The target, a pseudouridine synthase from an Oceanospirillaceae bacterium (possibly a single domain of it): MATAQAAQLLRELGVLQREIQNVGLWSDLSPSEEAMMSSQPFCCDSMSFTSWLQWIFVPRMLYMIESESALPGKSAMHPMAVEALAEMQEQAKGVLDSVKRLDVLISA

The starting nanobody: QVQLVESGGGLVQPGGSLRLSCVDSRSFLNFYTRNWYRQAPGKERELVAALSSSGKTNYADSVKGRFTISRDNAKNTVYLQMRDLKPEDTAVYYCNLSLYGYPGYNPWGQGTQVTVSS

In silico complex, binder last:
Amino acid sequence: MATAQAAQLLRELGVLQREIQNVGLWSDLSPSEEAMMSSQPFCCDSMSFTSWLQWIFVPRMLYMIESESALPGKSAMHPMAVEALAEMQEQAKGVLDSVKRLDVLISA
Amino acid sequence: QVQLVESGGGLVQPGGSLRLSCVDSRSFLNFYTRNWYRQAPGKERELVAALSSSGKTNYADSVKGRFTISRDNAKNTVYLQMRDLKPEDTAVYYCNLSLYGYPGYNPWGQGTQVTVSS
Repeated sequence: MATAQAAQLLRELGVLQREIQNVGLWSDLSPSEEAMMSSQPFCCDSMSFTSWLQWIFVPRMLYMIESESALPGKSAMHPMAVEALAEMQEQAKGVLDSVKRLDVLISA
Repeated sequence: QVQLVESGGGLVQPGGSLRLSCVDSRSFLNFYTRNWYRQAPGKERELVAALSSSGKTNYADSVKGRFTISRDNAKNTVYLQMRDLKPEDTAVYYCNLSLYGYPGYNPWGQGTQVTVSS
């Protein structure tokens, strides 16, 4: 992983956390062990999309950045985010924009 | 890599106060539970205080009401405010970060000595 890409990703992960906090969806309650074992994309059958971001995506990305691991070759989270947060309308704009930027940064 | 630097320890009389600081070298990293541990001579390291990424605090029974964990995100710093210090609080104090789902990746600082004696 390039140093500039890592720095941009860290900054954007901070934005994502803040945006999820702003809409009241950043939680101390982790998903159950059963929920964490989902084989579905984004664990969509067992947890909310923002819960997946907080408890799976963000820790995985931080681990990969800190361990200097290679990133996946592509990321396409934004369509799921749009669908998952549709009822929040403009309240979700910050989260949606951040997810879109993360897709671009990871896929670069 | 994450690097943690503790400071603020020293020699203090019983009933006194100290504020420990832990500086996280990473800007804007508020994803971790921030922990303070202590280790007295001949004893195992014990958890003293924790501050979750959502802001919840947890304290060991022996320090409740006397110690306060807090943070300053602008300075990437976690504090442990210690009041009404007692000789049994004498220990090396360490800060540490916990990343959810990756328990083998828990960076530690070098520690700061707190000595409470007359």

The site was mostly helical, combining the target's hydrophobic Leu10, Leu13, Trp55, Val58, Pro59, Leu62 and Tyr63 with polar Gln17 and Glu66, plus a loop carrying Trp26, Asp28 and Ser30. At the outset, the binder's CDR1 lay against Leu13, Gln17 and Leu62, CDR2 hydrogen-bonded to the loop, and CDR3 covered Trp55, Pro59 and Tyr63. Numbering is sequential along each chain and follows no antibody scheme.

All structures here were modeled, so every effect on binding is a prediction rather than a measurement. Each variant was compared with its parent, the best design up to that point, and substitutions always refer to the binder.

The first variant combined p.Asn30Gly in CDR1 with p.Tyr100Pro in CDR3 and was predicted to be harmless, with no real gain, so the parent stayed. Glycine kept the hydrogen bond to the target's Gln17, which needed only the backbone. Proline held on to the target's Trp55 but exchanged Ser30 and Met36 for Pro59, while the binder's Tyr32 gained contact with Leu62. These gains and losses may have balanced.

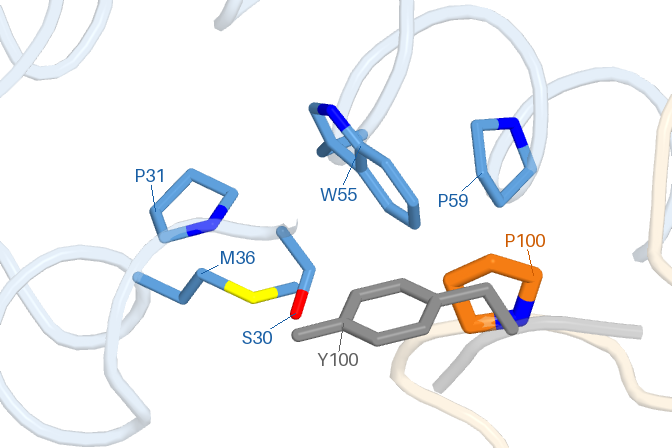
The site of p.Tyr100Pro, with the old side chain in gray, the new one in orange, and target residues including Met36, Trp55 and Pro59 in blue. Only one of the repeated predictions is pictured each time, with dashes for its possible hydrogen bonds; the text follows the consensus of the predictions, so the two can differ.

On its own, p.Phe28Val in CDR1 was predicted to improve binding. Phenylalanine had made no steady contact with the target, whereas valine packed against the target's Leu10. A compact, branched side chain probably fitted beside that leucine more easily than a ring. This variant became the parent.

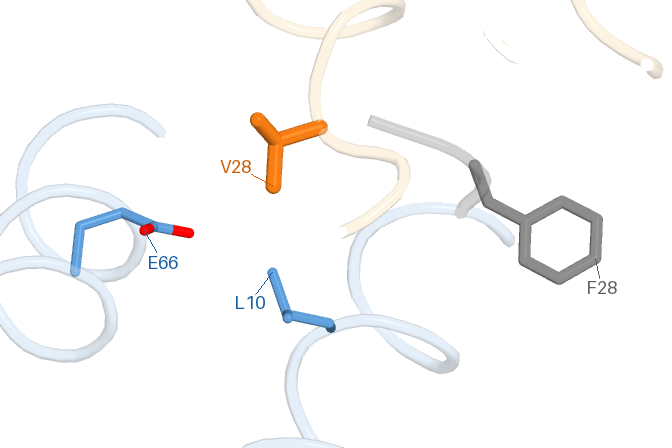
A view of p.Phe28Val with the target's Leu10 and Glu66, the old binder overlaid on the new pose.

The CDR3 substitution p.Tyr102Gln was predicted to impair binding severely and was discarded. Tyrosine had rested against the target's Pro59, Arg60 and Tyr63, all good partners for an aromatic face. With flexible, polar glutamine, the binder could not be placed reliably, suggesting that the ring helped anchor the complex.

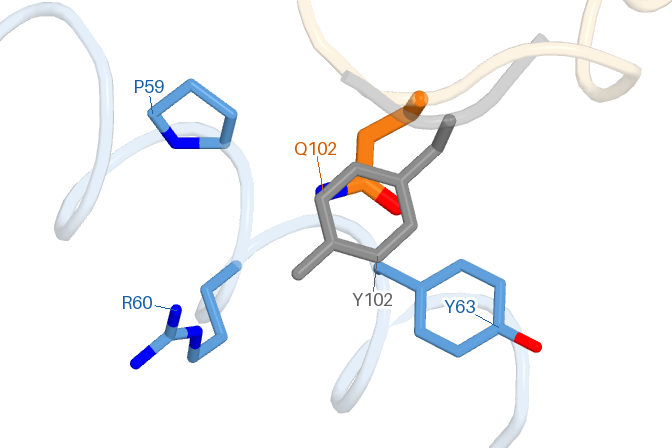
Detail of p.Tyr102Gln beside the target's Pro59, Arg60 and Tyr63.

Together, p.Val28Asn and the CDR2 substitution p.Ser53Trp were predicted to be very harmful and were not kept. The binder's Val28 had touched the target's Leu10, and its Ser53 had both hydrogen-bonded to and nestled against the target's Trp26. The variant had no dependable binding arrangement. A polar amide beside leucine or a bulky indole in serine's space could each have been responsible.

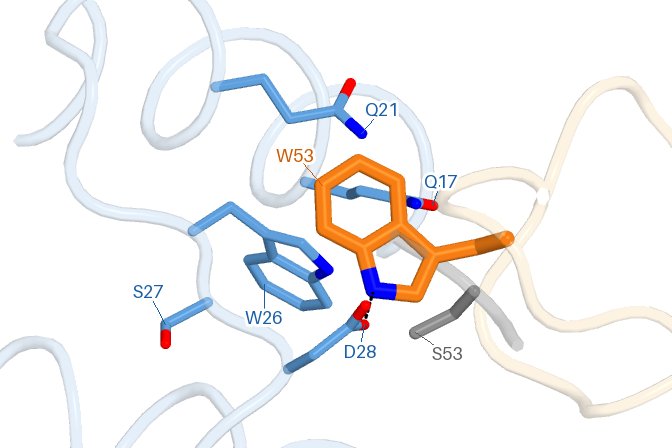
The surroundings of p.Ser53Trp, including the target's Gln17, Trp26 and Asp28.

Pairing p.Asn30Ser with p.Tyr105Phe in CDR3 was predicted to boost binding. Serine preserved the backbone hydrogen bond to the target's Gln17 and added further hydrogen bonding to it, as a short hydroxyl side chain can. Tyr105 had lain against the target's Tyr63 and Glu66; phenylalanine retained Glu66 in this model, and the binder's Tyr32 gained Leu62. The polar contact was a plausible contributor, although the substitutions were not separated. Both passed into the new parent.

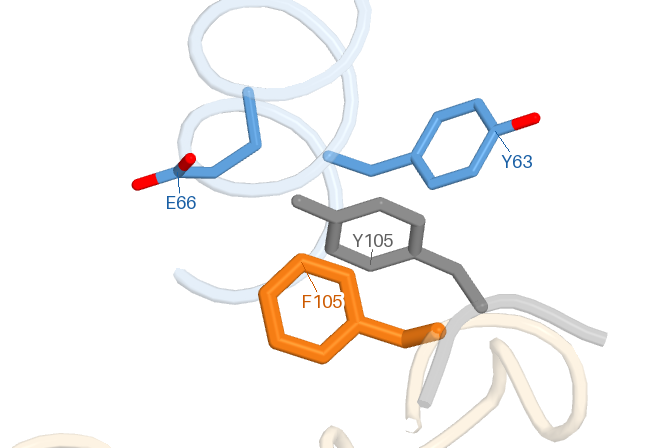
Close-up of p.Tyr105Phe with the target's Tyr63 and Glu66.

A variant carrying p.Phe31Leu and p.Arg34Met, both in CDR1, was predicted to improve binding greatly and replaced the parent. Leucine kept phenylalanine's contacts with the target's Leu13, Gln17 and Leu62 but gave up Gly14 and Val58. The binder's Ser53 also gained a backbone hydrogen bond to Gln17, so the smaller side chain may have let the loops settle better. Neither residue at position 34 steadily touched the target, but an indirect benefit from removing that charge remained possible.

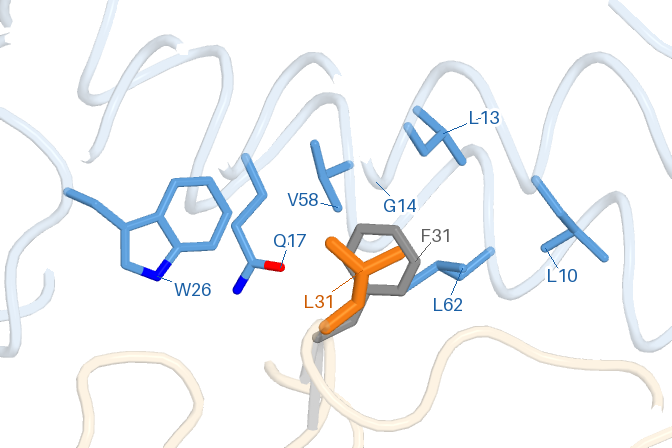
The site of p.Phe31Leu among target residues including Leu13, Gln17, Val58 and Leu62.

The combination of p.Leu31Val and p.Phe105His was predicted to diminish binding sharply and was dropped. In the parent, Leu31 met the target's Leu13, Gln17 and Leu62, while Phe105 now lay against both Tyr63 and Glu66. The variant could not be positioned with confidence. Valine may have been too short to reach, histidine too polar, or both.

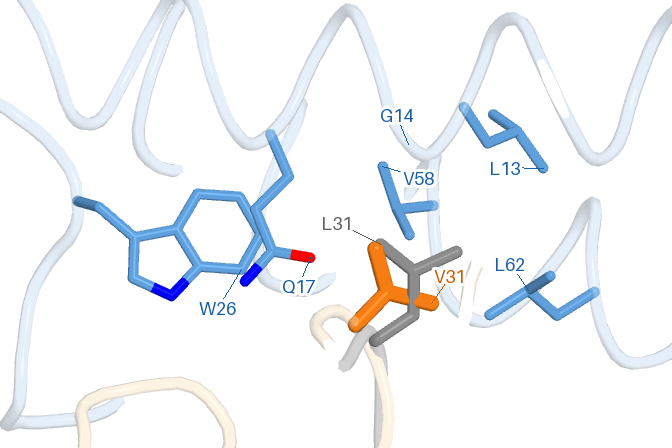
A view of p.Leu31Val near the target's Leu13, Gln17 and Leu62.

With p.Val28Ile and p.Leu31Pro, the effect was predicted to be very harmful, and the parent remained. The old side chains had covered the target's Leu10, Leu13, Gln17 and Leu62, but no trustworthy complex emerged for the new ones. Isoleucine was the milder change. Proline, which restricts the backbone and removes its amide hydrogen, was the likelier cause, though this was not isolated.

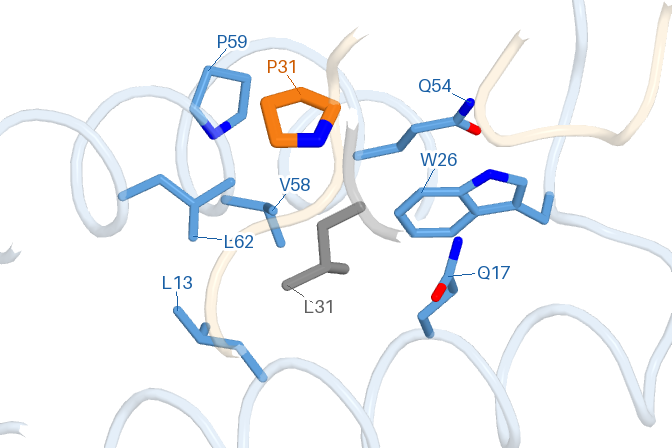
Detail of p.Leu31Pro with the target's Leu13, Gln17 and Leu62, the variant overlaid on the earlier design's pose.

Introducing p.Val28Ser with p.Tyr102Met was predicted to impair binding heavily, and neither was retained. Valine had met the target's Leu10 and tyrosine its Pro59, Arg60 and Tyr63; without them, the binder's placement was uncertain. Serine offers little nonpolar surface, and methionine, although hydrophobic, lacks a flat, rigid face. Either could have mattered.

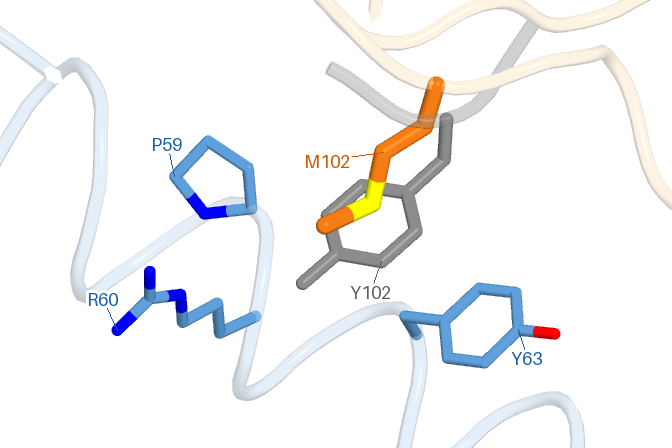
Close-up of p.Tyr102Met against the target's Pro59, Arg60 and Tyr63.

The single CDR1 substitution p.Tyr32Arg was predicted to diminish binding greatly and was set aside. Arginine traded tyrosine's packing on the target's Leu62 for a salt bridge with Glu66. The binder's Leu31 gained the target's Trp26 and Val58, and its Phe105 gained Ser67, but its Val2 and Ser27 lost their hydrogen bonds to Glu66. The new charge pair apparently did not repay the interactions it displaced.

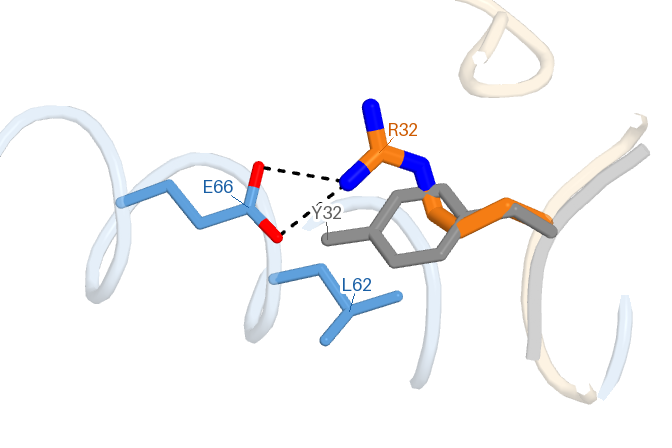
The site of p.Tyr32Arg with the target's Leu62 and Glu66.

Combining p.Val28Gly with the reversion p.Leu31Phe was predicted to be strongly harmful, so the parent stood. Glycine lost valine's hold on the target's Leu10. Phenylalanine added Leu10, Gly14 and Val58 to leucine's contacts, yet hydrogen bonds disappeared from the binder's Ser27 to Glu66 and from its Ser53 to Gln17. This was consistent with leucine fitting better despite touching less, although glycine could also have loosened CDR1.

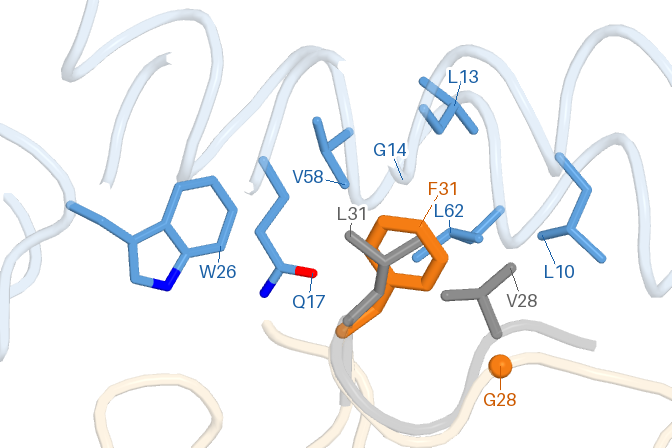
A view of p.Leu31Phe and p.Val28Gly with target residues including Leu10, Leu13, Gln17 and Leu62.

In CDR3, p.Leu99Tyr plus p.Phe105Asn was predicted to impair binding and was not adopted. Tyrosine kept leucine's contacts with the target's Pro59 and Leu62, left Tyr63, reached Trp55 and Val58, and hydrogen-bonded to the Gln54 backbone. Asparagine lost phenylalanine's contacts with Tyr63 and Glu66. The binder's Tyr32 and Ser52 gained hydrogen bonds to the target's Glu66 and Asp28, respectively, while its Val2 and Ser27 lost theirs to Glu66 and its Ser54 left Asp28. Uncovering Tyr63 may have outweighed the additions.

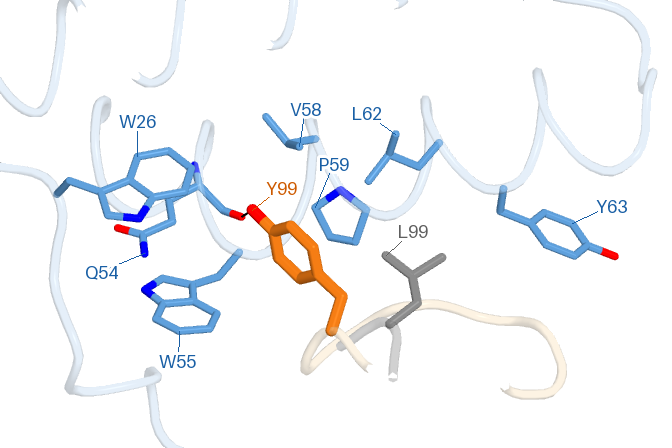
Detail of p.Leu99Tyr among target residues including Gln54, Trp55, Pro59, Leu62 and Tyr63.

The pair p.Tyr100Arg and p.Phe105Leu was predicted to diminish binding and was also left behind. Like tyrosine, arginine lay against the target's Ser30 and Trp55. It added Met36, hydrogen bonds to Ser30 and the Pro31 backbone, and a salt bridge with Glu33. Leucine kept Tyr63 but not Glu66. Although the binder's Tyr32 gained a hydrogen bond to Glu66, its Ser27, Ser53 and Lys56 lost interactions with the target's Glu66, Gln17 and Asp28, respectively. The local gains seemed to come at the expense of the wider fit.

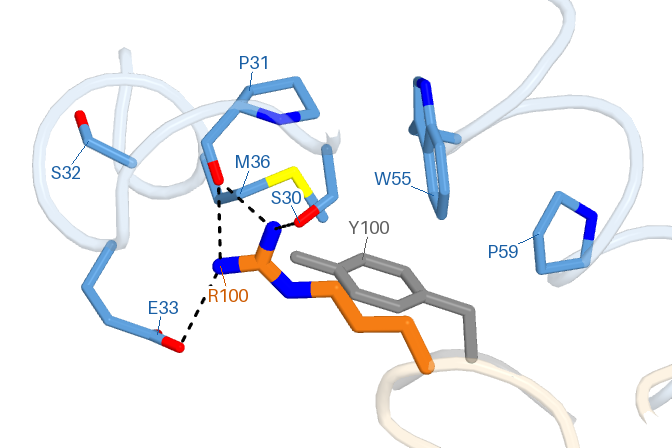
The surroundings of p.Tyr100Arg, including the target's Ser30, Pro31, Glu33, Met36 and Trp55.

In CDR1, p.Arg26Thr was predicted to be harmless but no improvement, and the parent was kept. Both side chains only grazed the target's Leu10. Arginine had formed a salt bridge with Glu66 in the starting design but no longer did so in this parent, which probably explained why its charge was dispensable.

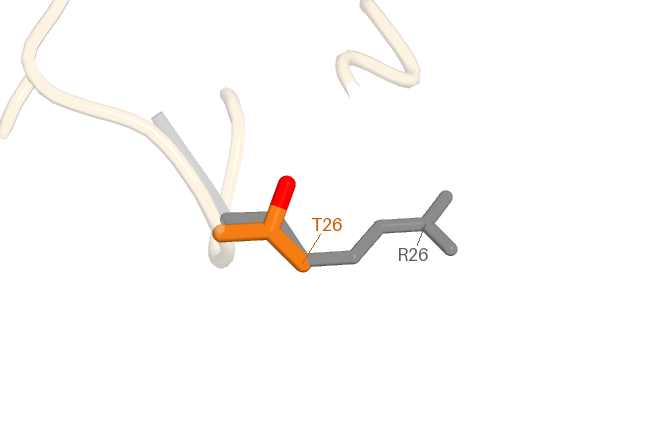
Close-up of p.Arg26Thr, with no target residue near enough to be drawn.

Making p.Leu99Phe and p.Tyr100Ile together was predicted to be highly harmful, and both were discarded. Phenylalanine kept the target's Leu62 and Tyr63 but moved from Pro59 to Glu66. Isoleucine kept Trp55 and exchanged the target's Ser30 for Pro59, while the binder's Tyr32 gained a hydrogen bond to Glu66. Proline at position 100 had been tolerated with similar contacts, hinting at position 99, but the contacts did not explain so large a loss.

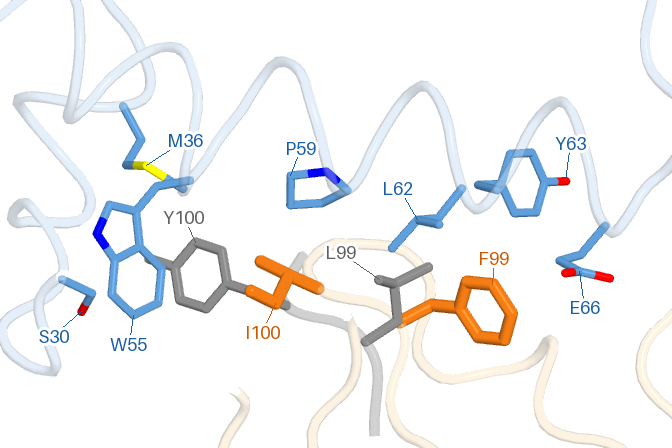
A view of p.Leu99Phe and p.Tyr100Ile with target residues including Trp55, Pro59, Leu62, Tyr63 and Glu66.

Alone, p.Tyr102Gly was predicted to impair binding drastically and was not carried forward. Glycine replaced none of the ring's packing on the target's Pro59, Arg60 and Tyr63. The binder's Val2 and Ser27 also let go of Glu66, which its Tyr32 engaged instead, and its Leu31 gained Gly14. As with glutamine, removing the ring appeared to unsettle the interface well beyond this position.

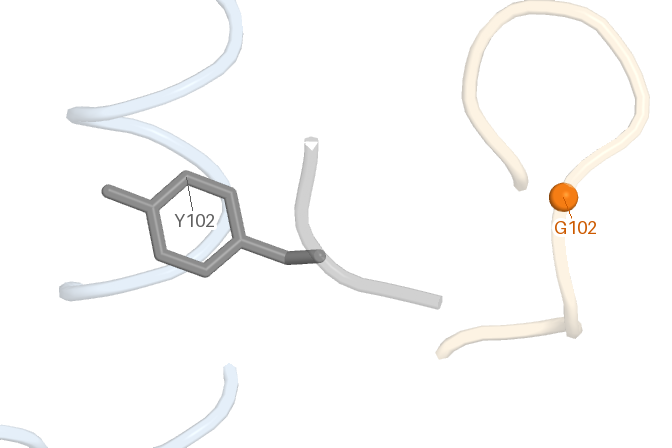
The site of p.Tyr102Gly, the old binder overlaid on the new pose, with no target residue close enough to show.

A variant with p.Tyr32Phe and p.Tyr100Phe was predicted to diminish binding severely and did not replace the parent. Tyr32 had touched the target's Leu62, and Tyr100 the target's Ser30 and Trp55. Only the hydroxyl groups were removed, yet no reliable complex was obtained. Neither hydroxyl had a steady hydrogen bond to the target in the parent, so the contacts left this result unexplained.

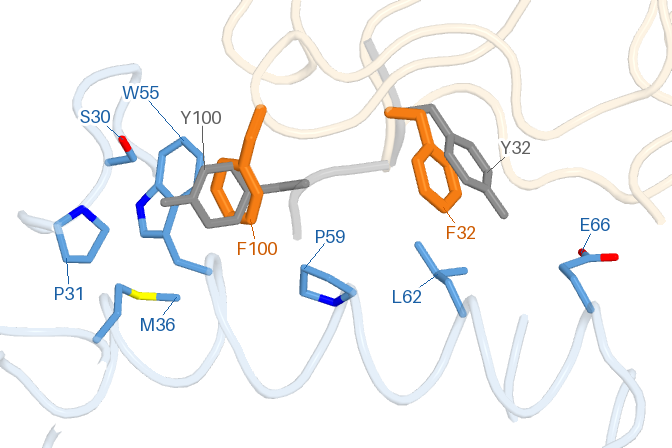
Detail of p.Tyr100Phe and p.Tyr32Phe with the target's Ser30, Trp55, Leu62 and Glu66, the variant overlaid on the earlier design's pose.

The best design overall carried p.Phe28Val, p.Asn30Ser, p.Phe31Leu, p.Arg34Met and p.Tyr105Phe. It was predicted to bind far better than the starting nanobody, with a confidently modeled interface.

Its sequence: QVQLVESGGGLVQPGGSLRLSCVDSRSVLSLYTMNWYRQAPGKERELVAALSSSGKTNYADSVKGRFTISRDNAKNTVYLQMRDLKPEDTAVYYCNLSLYGYPGFNPWGQGTQVTVSS

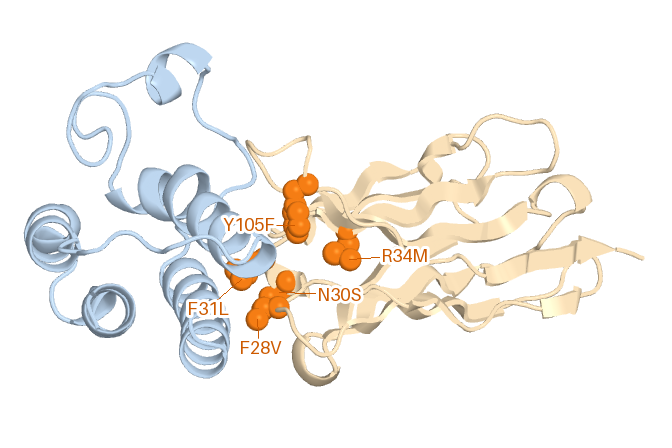
The whole final complex, with the target in pale blue, the binder in pale orange, and side chains that differ from the start as orange spheres.

Against this target, the predictions favored close nonpolar packing on the helices, bordered by small hydrogen-bonding groups. The clearest preferences in the binder were for Tyr102 over the target's Pro59, Arg60 and Tyr63, Tyr32 beside Leu62, and compact Val28 against Leu10. With support only from paired substitutions, they also favored medium-sized aliphatic Leu31 against Leu13 and Leu62, Leu99 across Pro59, Leu62 and Tyr63, aromatic Phe105 at Tyr63 and Glu66, and Met34 away from the interface.

For polar contacts, the favored design used the binder's Ser30 and Ser53 to engage Gln17, and its Ser27 and Val2 backbone to hold Glu66. Binder position 26 tolerated threonine, and position 100 kept contact with Trp55 through several side chains, though none was shown to surpass tyrosine. The predictions argued against removing the ring at 102, placing arginine at 32 and, less certainly, putting polar residues at 28 or 105 or added bulk at 31, 53 or 99. They gave no support to adding salt bridges or extra contacts at the cost of the existing hydrogen bonds to Gln17 and Glu66.